The target is the phosphocarrier protein HPr: MSTRTTTIAAASGLHARPAAMFVQAASKSGLAVTIGRPGETPVDARSILSVMGLGAKFGETVELSAEGDNADEVLDTLVANLQTDPEA

The starting antibody Fv, numbered sequentially along each chain: VH: EVQLVQSGAEVKKPGSSVKVSCKASGGSLREFGISWVRQAPGQGLEWMGGIFLLFDMTNYAQKFQGRVTITADESTSTAYMELSSLRSEDTAVYYCARVNLEYFIGEIDSWGQGTLVTVSS VL: NFMLTQPHSVSESPGKTVTISCTRSSGNIGDNFVYWYQQRPGSAPTTVIYRDDERPSGVPDRFSGSIDSSSNSASLTISGLKTEDEADYYCQSYDAFELYMVFGGGTKLTVL

Predicted structure:
């Protein structure tokens, strides 16, 4: 299992368009990716309802996890996604 | 199991408007989206727009911007599509379609039965 | 906005295989899911492929979907063709940033 932490760069937080773009990247990865606040039970990063349900705000720290042969590459891509504000 | 039931066929004159209803049973309009897709006789499927209450969004295809209005009444679980300034080229079957918001706005998981709108003088 | 281009028609004999292409004009086809619909005359469309390559329950495994990033296209492949496969087929995708959905022009499949 590989993990990464990062902060939410989208000014509106992980909501609507930022959440959708992240979830689509996670879904297209082919891996079971999870996202959550550090130390909390994570949710499925491939579910927009679950991701929006986190209520993660601008500047908040989140933890991503995945298993698989290319997990590190997938997680690096998803971290880069979260470090970009698609509405900026 | 969500079912979409549309209003009946309509015959309209050029220049008038039509409002097609789409009643959803088995769920809340906040849990899924409704897209509107039309198909002229012998032609392909054409997306007109959609309403996605969970995201507080209503979007229209550029071709229909200014002529189409999509609304929803949550209390009756009914979506509406109104097309104004009708022309003969607007003769088509109009479908509503349920959008599975699990994958944002792109995944249609069921279709209404279709509503034929005929525009003739 | 982008377009999805399909061949207008394809035909093939029973038992053979056809592939229907769906080429995206701008943006990367791999960035958003592609869906495939079958439509018989007088009926609403029905989904035969979800999310690039997944089959709904009840769709035979001779239907398959794929993505080719190098040609910026999706494909629907139907092997072991049957006369009941004769229908119109549409690909569909969307733009998650600009918030719109696009259907391909449709392909009429004739099984001779």
């Amino acid at each position: 299992m590989s993990t990464r932490t990062t902060t939410i760069a989208a000014a509106s937080g992980l909501h609507a368009r930022p959440a959708a773009m992240f979830v689509q990247a996670a879904s297209k990865s082919g891996l079971a990716v999870t996202i959550g606040r550090p130390g909390e039970t994570p949710v499925d990063a491939r579910s927009i309802l679950s991701v929006m349900g986190l209520g993660a705000k601008f500047g908040e720290t989140v933890e991503l996890s995945a298993e698989g042969d290319n997990a590190d590459e997938v997680l690096d891509t998803l971290v880069a996604n979260l470090q970009t504000d698609p509405e900026a | 199991e969500v079912q979409l039931v549309q209003s009946g066929a309509e015959v309209k004159k050029p220049g008038s408007s039509v409002k097609v209803s789409c009643k959803a049973s088995g769920g809340s309009l906040r849990e899924f989206g409704i897209s509107w897709v039309r198909q002229a006789p012998g032609q392909g499927l054409e997306w007109m727009g959609g309403i996605f209450l969970l995201f507080d969004m209503t979007n229209y295809a550029q071709k229909f911007q200014g002529r189409v209005t999509i609304t929803a009444d949550e209390s009756t679980s009914t979506a509406y599509m109104e097309l104004s300034s009708l022309r003969s080229e607007d003769t088509a079957v109009y479908y509503c379609a349920r959008v599975n918001l699990e994958y944002f706005i792109g995944e249609i998981d069921s279709w209404g039965q279709g509503t034929l709108v005929t525009v003739s003088s | 906005n982008f377009m999805l281009t399909q061949p207008h028609s394809v035909s093939e004999s029973p038992g053979k295989t056809v592939t229907i292409s769906c080429t995206r004009s701008s943006g990367n086809i791999g960035d958003n899911f592609v869906y495939w619909y079958q439509q018989r005359p007088g009926s609403a469309p029905t989904t035969v492929i979800y999310r690039d390559d997944e089959r709904p329950s009840g769709v035979p495994d001779r239907f398959s979907g794929s993505i080719d990033s190098s040609s910026n296209s999706a494909s629907l492949t139907i092997s072991g063709l049957k006369t009941e496969d004769e229908a119109d087929y549409y690909c569909q995708s969307y733009d998650a940033f600009e918030l719109y959905m696009v259907f391909g022009g449709g392909t009429k499949l004739t099984v001779l």

Every structure and outcome here is a computed prediction, and none has been tested in the lab.

## Step 1: Heavy Leu54 and Glu102

Problem: If the starting design, our first incumbent, acquires heavy p.Leu54Ile and p.Glu102Ser, which way does binding move?

Solution: Probably nowhere; predicted binding stays flat, and the incumbent remains. Heavy residue 54 trades HPr Leu49 for Met52, while heavy Ser102 loses the glutamate's hydrogen bond to HPr Ser47. That bond seems dispensable, unless the other mutation compensates.

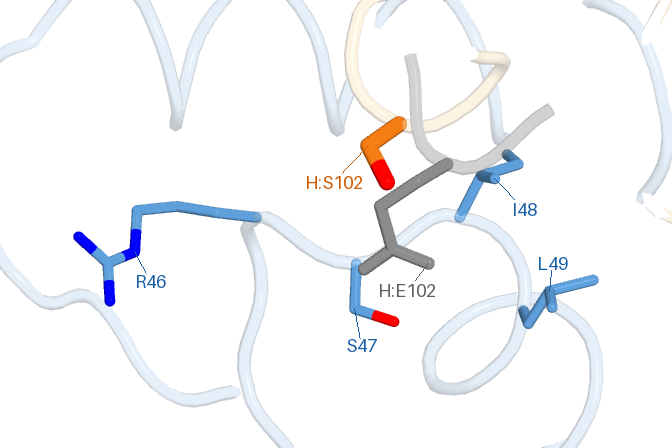
Heavy p.Glu102Ser near HPr Arg46 through Leu49, with the old side chain gray, the new one orange and the target's residues blue. Only one of the repeated predictions is pictured each time, with dashes for its possible hydrogen bonds; the text goes by what most predictions agree on, which may be fewer bonds.

## Step 2: Light Asp31 and Phe33

Problem: Should light p.Asp31Ser with p.Phe33Tyr count as a gain-of-binding variant?

Solution: No, it loses predicted binding and is dropped. Light residue 31 only grazes HPr either way. Light Phe33 rests against HPr Ser27 and Lys28, whereas tyrosine keeps only Lys28, so its extra hydroxyl may fit poorly against this helix.

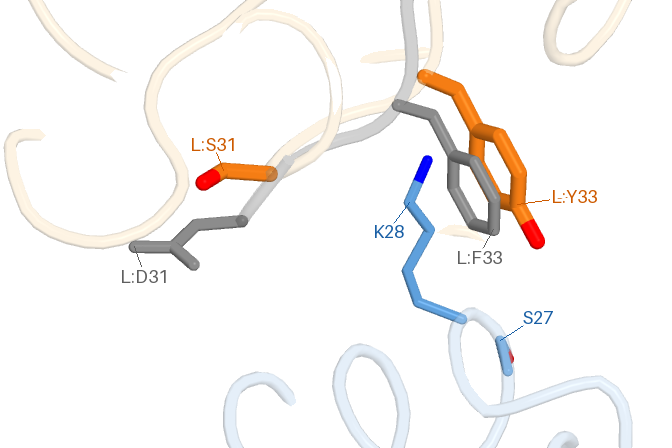
Light p.Phe33Tyr and p.Asp31Ser beside HPr Ser27 and Lys28.

## Step 3: Heavy Phe55 and light Asp52

Problem: Rank heavy p.Phe55Leu plus light p.Asp52Glu against the incumbent: which binds more strongly?

Solution: Neither; they look equivalent in the model, so nothing carries forward. Heavy Leu55 keeps the ring's contacts with HPr Ala16 and Met52 but loses Ile48. Light Glu52 preserves the salt bridge to HPr Lys28, and light Ala96 picks up HPr Gln24. Both swaps conserve side-chain character, which may explain the tolerance.

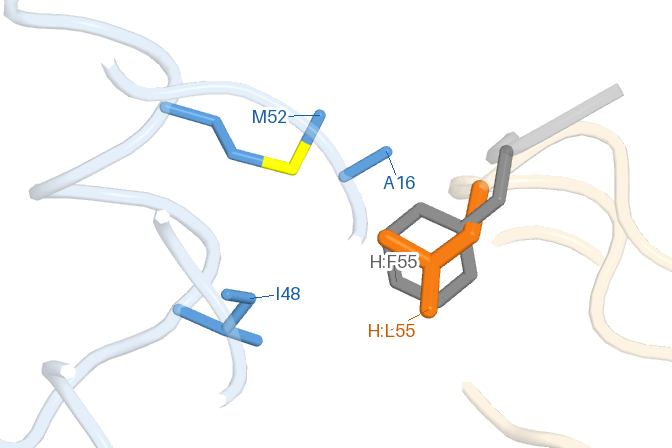
Heavy p.Phe55Leu with HPr Ala16, Ile48 and Met52.

## Step 4: Heavy Phe55 and Tyr103

Problem: Real talk, are heavy p.Phe55Val and p.Tyr103Pro bad news for binding?

Solution: Yes, predicted binding suffers, and the incumbent stays. Heavy Val55 still reaches HPr Ala16, Ile48 and Met52. Heavy residue 103 loses a faint touch on HPr Ser27, and light Asn32 loses its hydrogen bond to HPr Gln24. Valine may bury less surface, or proline may distort the heavy CDR3 loop.

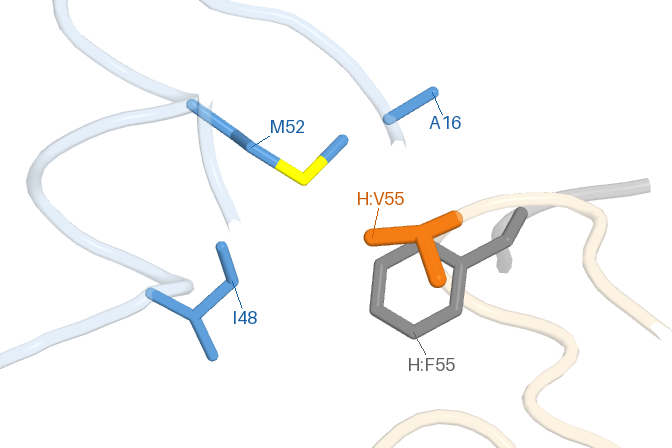
Heavy p.Phe55Val with HPr Ala16, Ile48 and Met52.

## Step 5: Heavy Glu102 and Phe104

Problem: What would you expect heavy p.Glu102Phe and p.Phe104Met to do to binding, if anything?

Solution: Probably nothing; the prediction is level and the incumbent holds. Heavy Phe102 replaces the hydrogen bond to HPr Ser47 with packing against Arg46 and Ser47. Flexible heavy Met104 keeps HPr Ala20 and adds Ile48, while light Ala96 meets HPr Gln24. The added packing may merely offset what is lost.

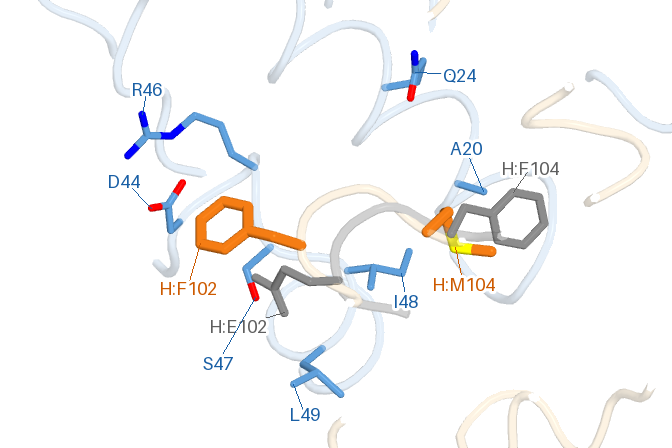
Heavy p.Glu102Phe and p.Phe104Met near HPr Ala20, Gln24 and Arg46 through Leu49.

## Step 6: Heavy Leu54 and Glu102 again

Problem: Heavy p.Leu54Phe with p.Glu102Val: keep or toss, binding-wise?

Solution: Either; modelled binding is about the same, so the incumbent stays. Heavy Phe54 covers HPr Leu49 as leucine does. Heavy Val102 cannot make the glutamate's side-chain hydrogen bond, but neighbouring Leu101 gains a backbone bond to HPr Ile48 and packing against Leu49, perhaps in compensation.

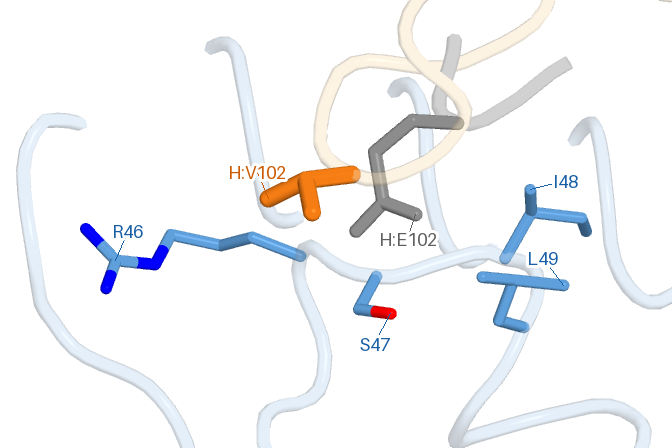
Heavy p.Glu102Val beside HPr Arg46 through Leu49.

## Step 7: Light Asp31 and Asp52

Problem: Suppose the incumbent acquires light p.Asp31Glu and p.Asp52Asn: where does binding go?

Solution: Downward, the model predicts, and the pair is discarded. The variant has no reliable placement on HPr, so its contacts are unknown. Light Asp31 is peripheral, but light Asp52 forms a salt bridge with HPr Lys28. Losing that charge is a plausible cause, since glutamate is tolerated there in step 3.

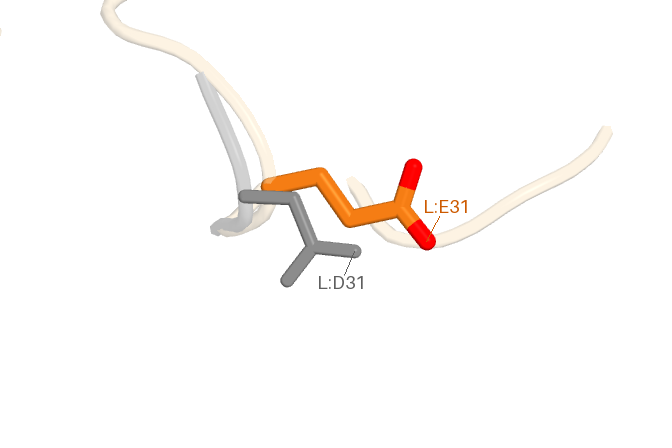
Light p.Asp31Glu laid onto the incumbent's pose, with no HPr residue close enough to draw.

## Step 8: Heavy Gly33 and Phe52

Problem: Is heavy p.Gly33Ala with p.Phe52Ile a gain-of-binding variant?

Solution: Yes, it gains predicted binding and becomes the incumbent. Neither position touches HPr consistently, before or after. Elsewhere, heavy Phe55 gains HPr Ala20, and light Ala96 settles against HPr Gln24 as light Asn32 loses its hydrogen bond there. The effect looks indirect, perhaps a repacking beneath the binding loops.

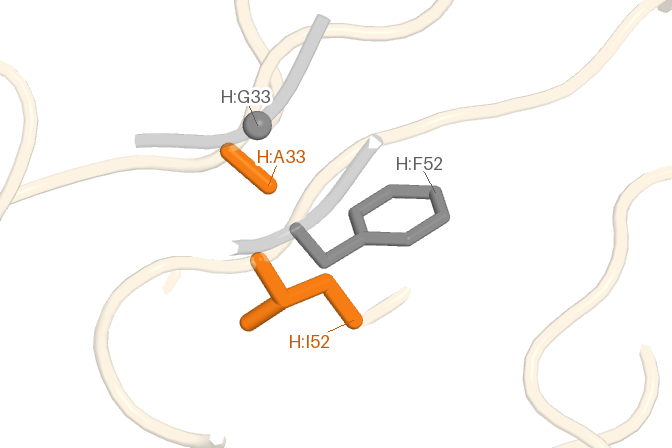
Heavy p.Gly33Ala and p.Phe52Ile, with no HPr residue close enough to draw.

## Step 9: Light Phe33 and Leu99

Problem: Which binds more strongly, the incumbent or a variant with light p.Phe33Tyr and p.Leu99Arg?

Solution: The incumbent, by a wide predicted margin, so it stays. Light Phe33 lies against HPr Ser27 and Lys28, and light Leu99 skims HPr Arg17 and Ala20; the variant cannot be placed with confidence. Tyrosine is already suspect from step 2, and the new arginine could repel HPr Arg17.

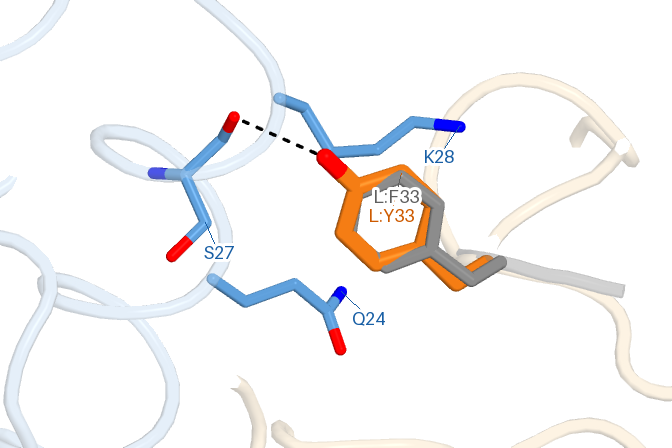
Light p.Phe33Tyr with HPr Gln24, Ser27 and Lys28.

## Step 10: Heavy Glu102 and light Tyr94

Problem: Honestly, are heavy p.Glu102Lys and light p.Tyr94Asn bad news?

Solution: Yes, computed binding suffers, and neither is kept. Light Tyr94 packs against HPr Gln24 and hydrogen-bonds to it, while the shorter asparagine makes no lasting contact. Heavy residue 102 moves its backbone bond from HPr Ile48 to Ser47. Heavy Phe55 loses HPr Ala16 and Ala20, and new packing around HPr Ile48 and Leu49 apparently fails to make up the losses.

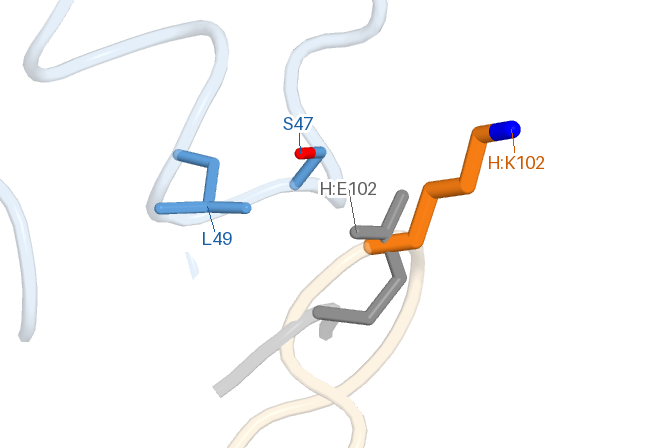
Heavy p.Glu102Lys beside HPr Ser47 and Leu49.

## Step 11: Heavy Leu54 and light Asn32

Problem: What should we expect heavy p.Leu54Ile and light p.Asn32His to do to binding strength?

Solution: Probably strengthen it, says the model, and both join the incumbent. Light residue 32 goes from a glancing contact to a backbone hydrogen bond with HPr Lys28. Heavy Ile54 eases off HPr Leu49 and Met52, while heavy Leu101 packs against HPr Ile48 and Leu49 and bonds to the latter's backbone. Closer seating of heavy CDR3 may help, though neither mutation is tested alone.

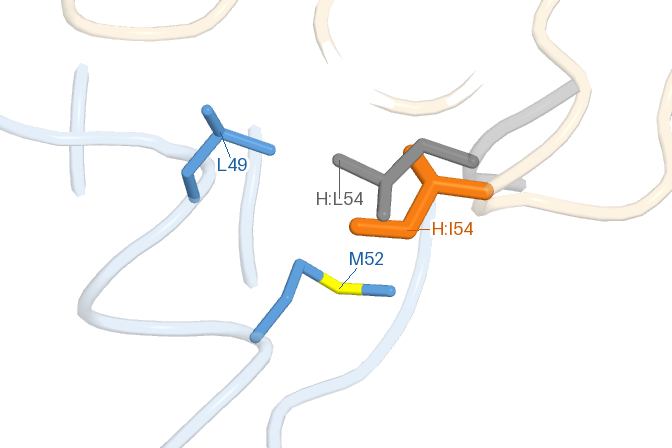
Heavy p.Leu54Ile with HPr Leu49 and Met52.

## Step 12: Heavy Phe55 and light His32

Problem: Heavy p.Phe55Lys with light p.His32Asn: keep or toss?

Solution: Toss; predicted binding worsens sharply. Heavy Phe55 spans HPr Ala16, Ala20, Ile48 and Met52, but lysine retains only Met52, and its charge probably suits this greasy patch poorly. Light residue 32 also swaps its backbone bond to HPr Lys28 for a hydrogen bond to Gln24. A new salt bridge from light Glu98 to HPr Arg17 does not rescue the pair.

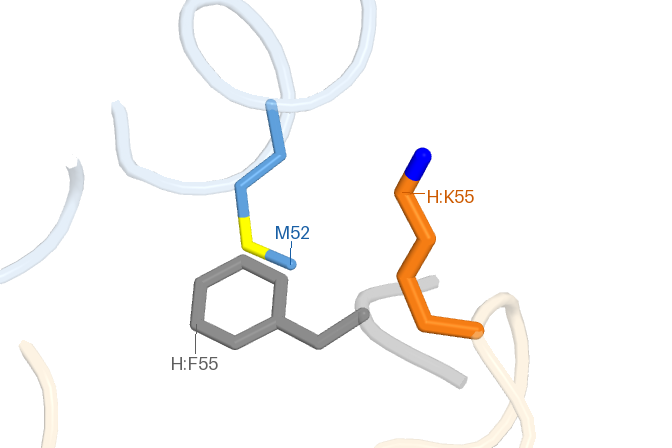
Heavy p.Phe55Lys near HPr Met52, with the old binder laid onto the new pose.

## Step 13: Heavy Glu31 and Phe55

Problem: If the incumbent takes on heavy p.Glu31Asp and p.Phe55Asn, which way does binding move?

Solution: Steeply downward in the prediction, so both are dropped. Heavy Asp31 and Ile54 gain packing against HPr Leu49, but heavy Asn55 merely brushes HPr Met52. A small polar amide seems a poor substitute for a broad hydrophobic ring.

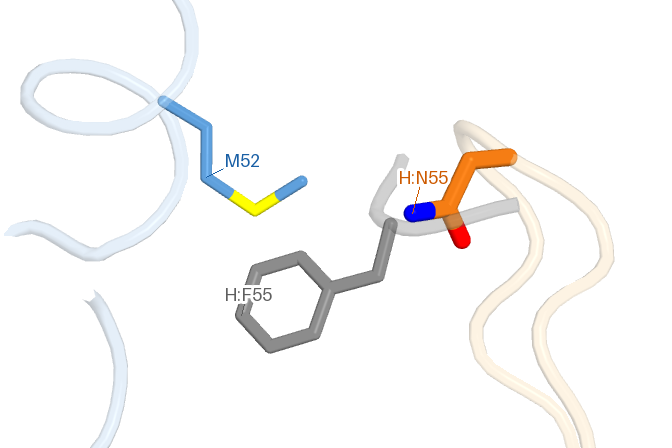
Heavy p.Phe55Asn near HPr Met52, with the old binder laid onto the new pose.

## Step 14: Heavy Arg30 and Met57

Problem: Do heavy p.Arg30Ile and p.Met57Ile make a gain-of-binding variant?

Solution: No, predicted binding falls a long way, and the incumbent stands. Heavy residue 30 loses a marginal contact with HPr Leu49, and heavy residue 57 loses one with HPr Arg17, while heavy Ile54 gains packing on HPr Leu49. These small changes do not explain so large a drop.

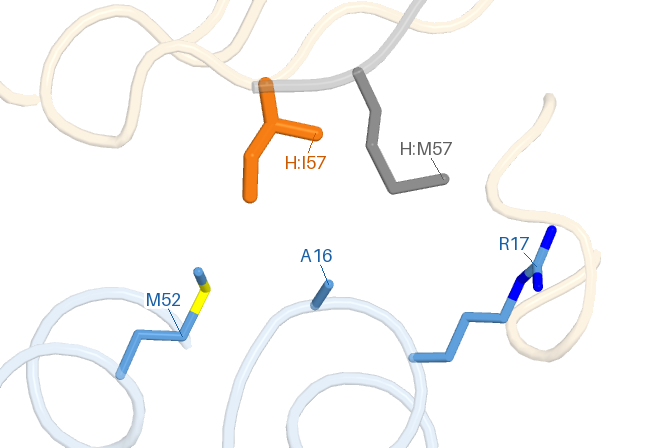
Heavy p.Met57Ile with HPr Ala16, Arg17 and Met52.

## Step 15: Heavy Thr58 and light Glu54

Problem: Rank heavy p.Thr58Glu plus light p.Glu54Lys against the incumbent: which is stronger?

Solution: The variant appears stronger in the model and takes over. Neither site makes lasting contact with HPr in either design, but heavy Tyr103 gains a backbone-to-backbone hydrogen bond with HPr Ile48. The altered charges may influence loop position, though the contacts do not show how.

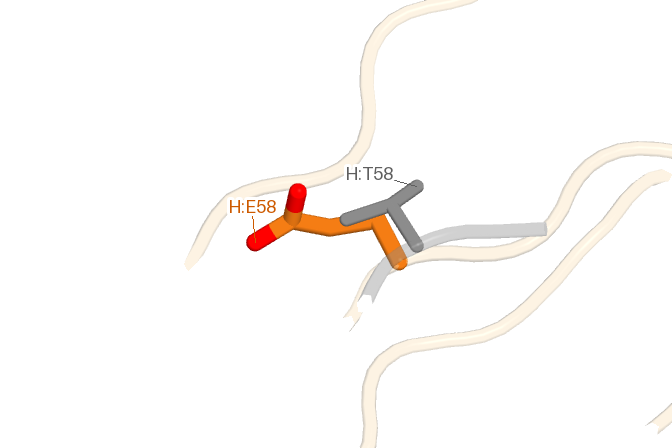
Heavy p.Thr58Glu, with no HPr residue close enough to draw.

## Step 16: Light Tyr100 and Met101

Problem: Real talk, do light p.Tyr100Thr and p.Met101Trp spell bad news?

Solution: No, good news: predicted binding rises, and both carry forward. Old and new side chains alike stay off the target. Heavy Phe55, however, shifts from HPr Ala16 and Ala20 to Leu49 and Gly53, heavy Met57 takes up HPr Ala16, and heavy Ile54 releases HPr Met52. Redistributing bulk in light CDR3 may adjust how the two chains sit together.

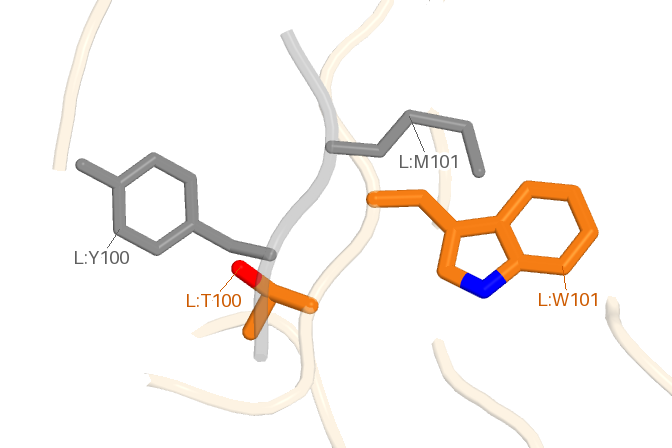
Light p.Tyr100Thr and p.Met101Trp, with no HPr residue close enough to draw.

## Step 17: Heavy Phe55 and light Gly30

Problem: What would you expect from heavy p.Phe55Asp and light p.Gly30Leu?

Solution: Much weaker predicted binding, so the incumbent stays. Heavy Asp55 hydrogen-bonds to HPr His15 and the Ala16 backbone and still touches Met52, but gives up Leu49 and Gly53. Light Leu30 loses glycine's backbone bond to HPr Lys28, and the backbone bonds of heavy CDR3 rearrange. The new polar contacts apparently cannot cover these costs.

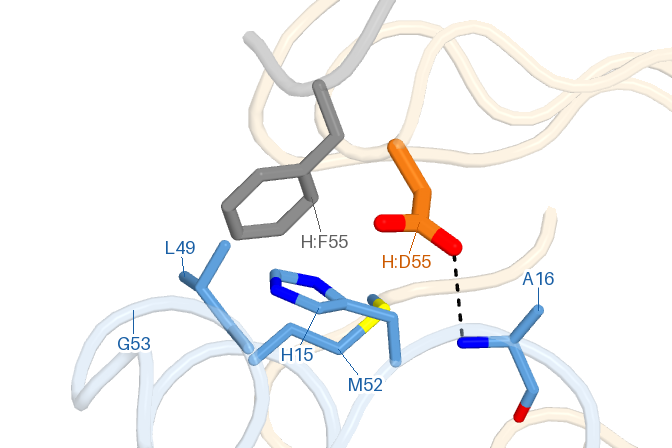
Heavy p.Phe55Asp with HPr His15, Ala16, Leu49, Met52 and Gly53.

## The resulting design

The overall best is the incumbent from step 16, predicted to bind far better than the start, with a confidently modelled interface. It carries heavy p.Gly33Ala, p.Phe52Ile, p.Leu54Ile and p.Thr58Glu, plus light p.Asn32His, p.Glu54Lys, p.Tyr100Thr and p.Met101Trp.

Its sequence: VH: EVQLVQSGAEVKKPGSSVKVSCKASGGSLREFAISWVRQAPGQGLEWMGGIILIFDMENYAQKFQGRVTITADESTSTAYMELSSLRSEDTAVYYCARVNLEYFIGEIDSWGQGTLVTVSS VL: NFMLTQPHSVSESPGKTVTISCTRSSGNIGDHFVYWYQQRPGSAPTTVIYRDDKRPSGVPDRFSGSIDSSSNSASLTISGLKTEDEADYYCQSYDAFELTWVFGGGTKLTVL

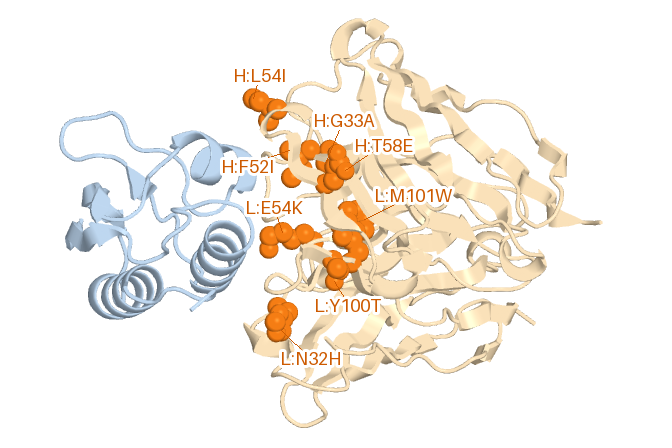
The whole final complex, with HPr pale blue, the binder pale orange and side chains that differ from the start as orange spheres.

## What HPr wants from a binder

The predictions favor hydrophobic cover for the helix bearing HPr Ile48, Leu49 and Met52, supplied chiefly by heavy Phe55 and Leu101. At heavy position 55, leucine appears tolerated, the valine variant does worse, and every charged or polar replacement tried does far worse, though always alongside another mutation.

Along HPr Arg46 through Leu49, they favor backbone hydrogen bonds from heavy Leu101, Glu102 and Phe104. Loop shape may matter more here than the side chain at heavy position 102. Nonpolar bulk also serves the other helix, where heavy Phe104 covers HPr Val23, Gln24 and Ser27, and heavy Ile105 covers HPr Ala20.

Around HPr Lys28, the favored arrangement is an acid at light position 52, phenylalanine at light position 33, and backbone bonds from light Gly30 and His32, with the histidine also bonding to HPr Gln24. Nonpolar light Ala96, Phe97 and Leu99 together cover HPr Ala16, Arg17, Ala20 and Met21.

The predictions disfavor pairs that neutralize light Asp52, add a hydroxyl to light Phe33, shrink light Tyr94, put arginine near HPr Arg17, or place proline at heavy position 103. Even the lightly engaged heavy Arg30 and Met57 deserve caution. They favor keeping the chemistry of the main contacts while varying the residues behind them, where most of the gains arise.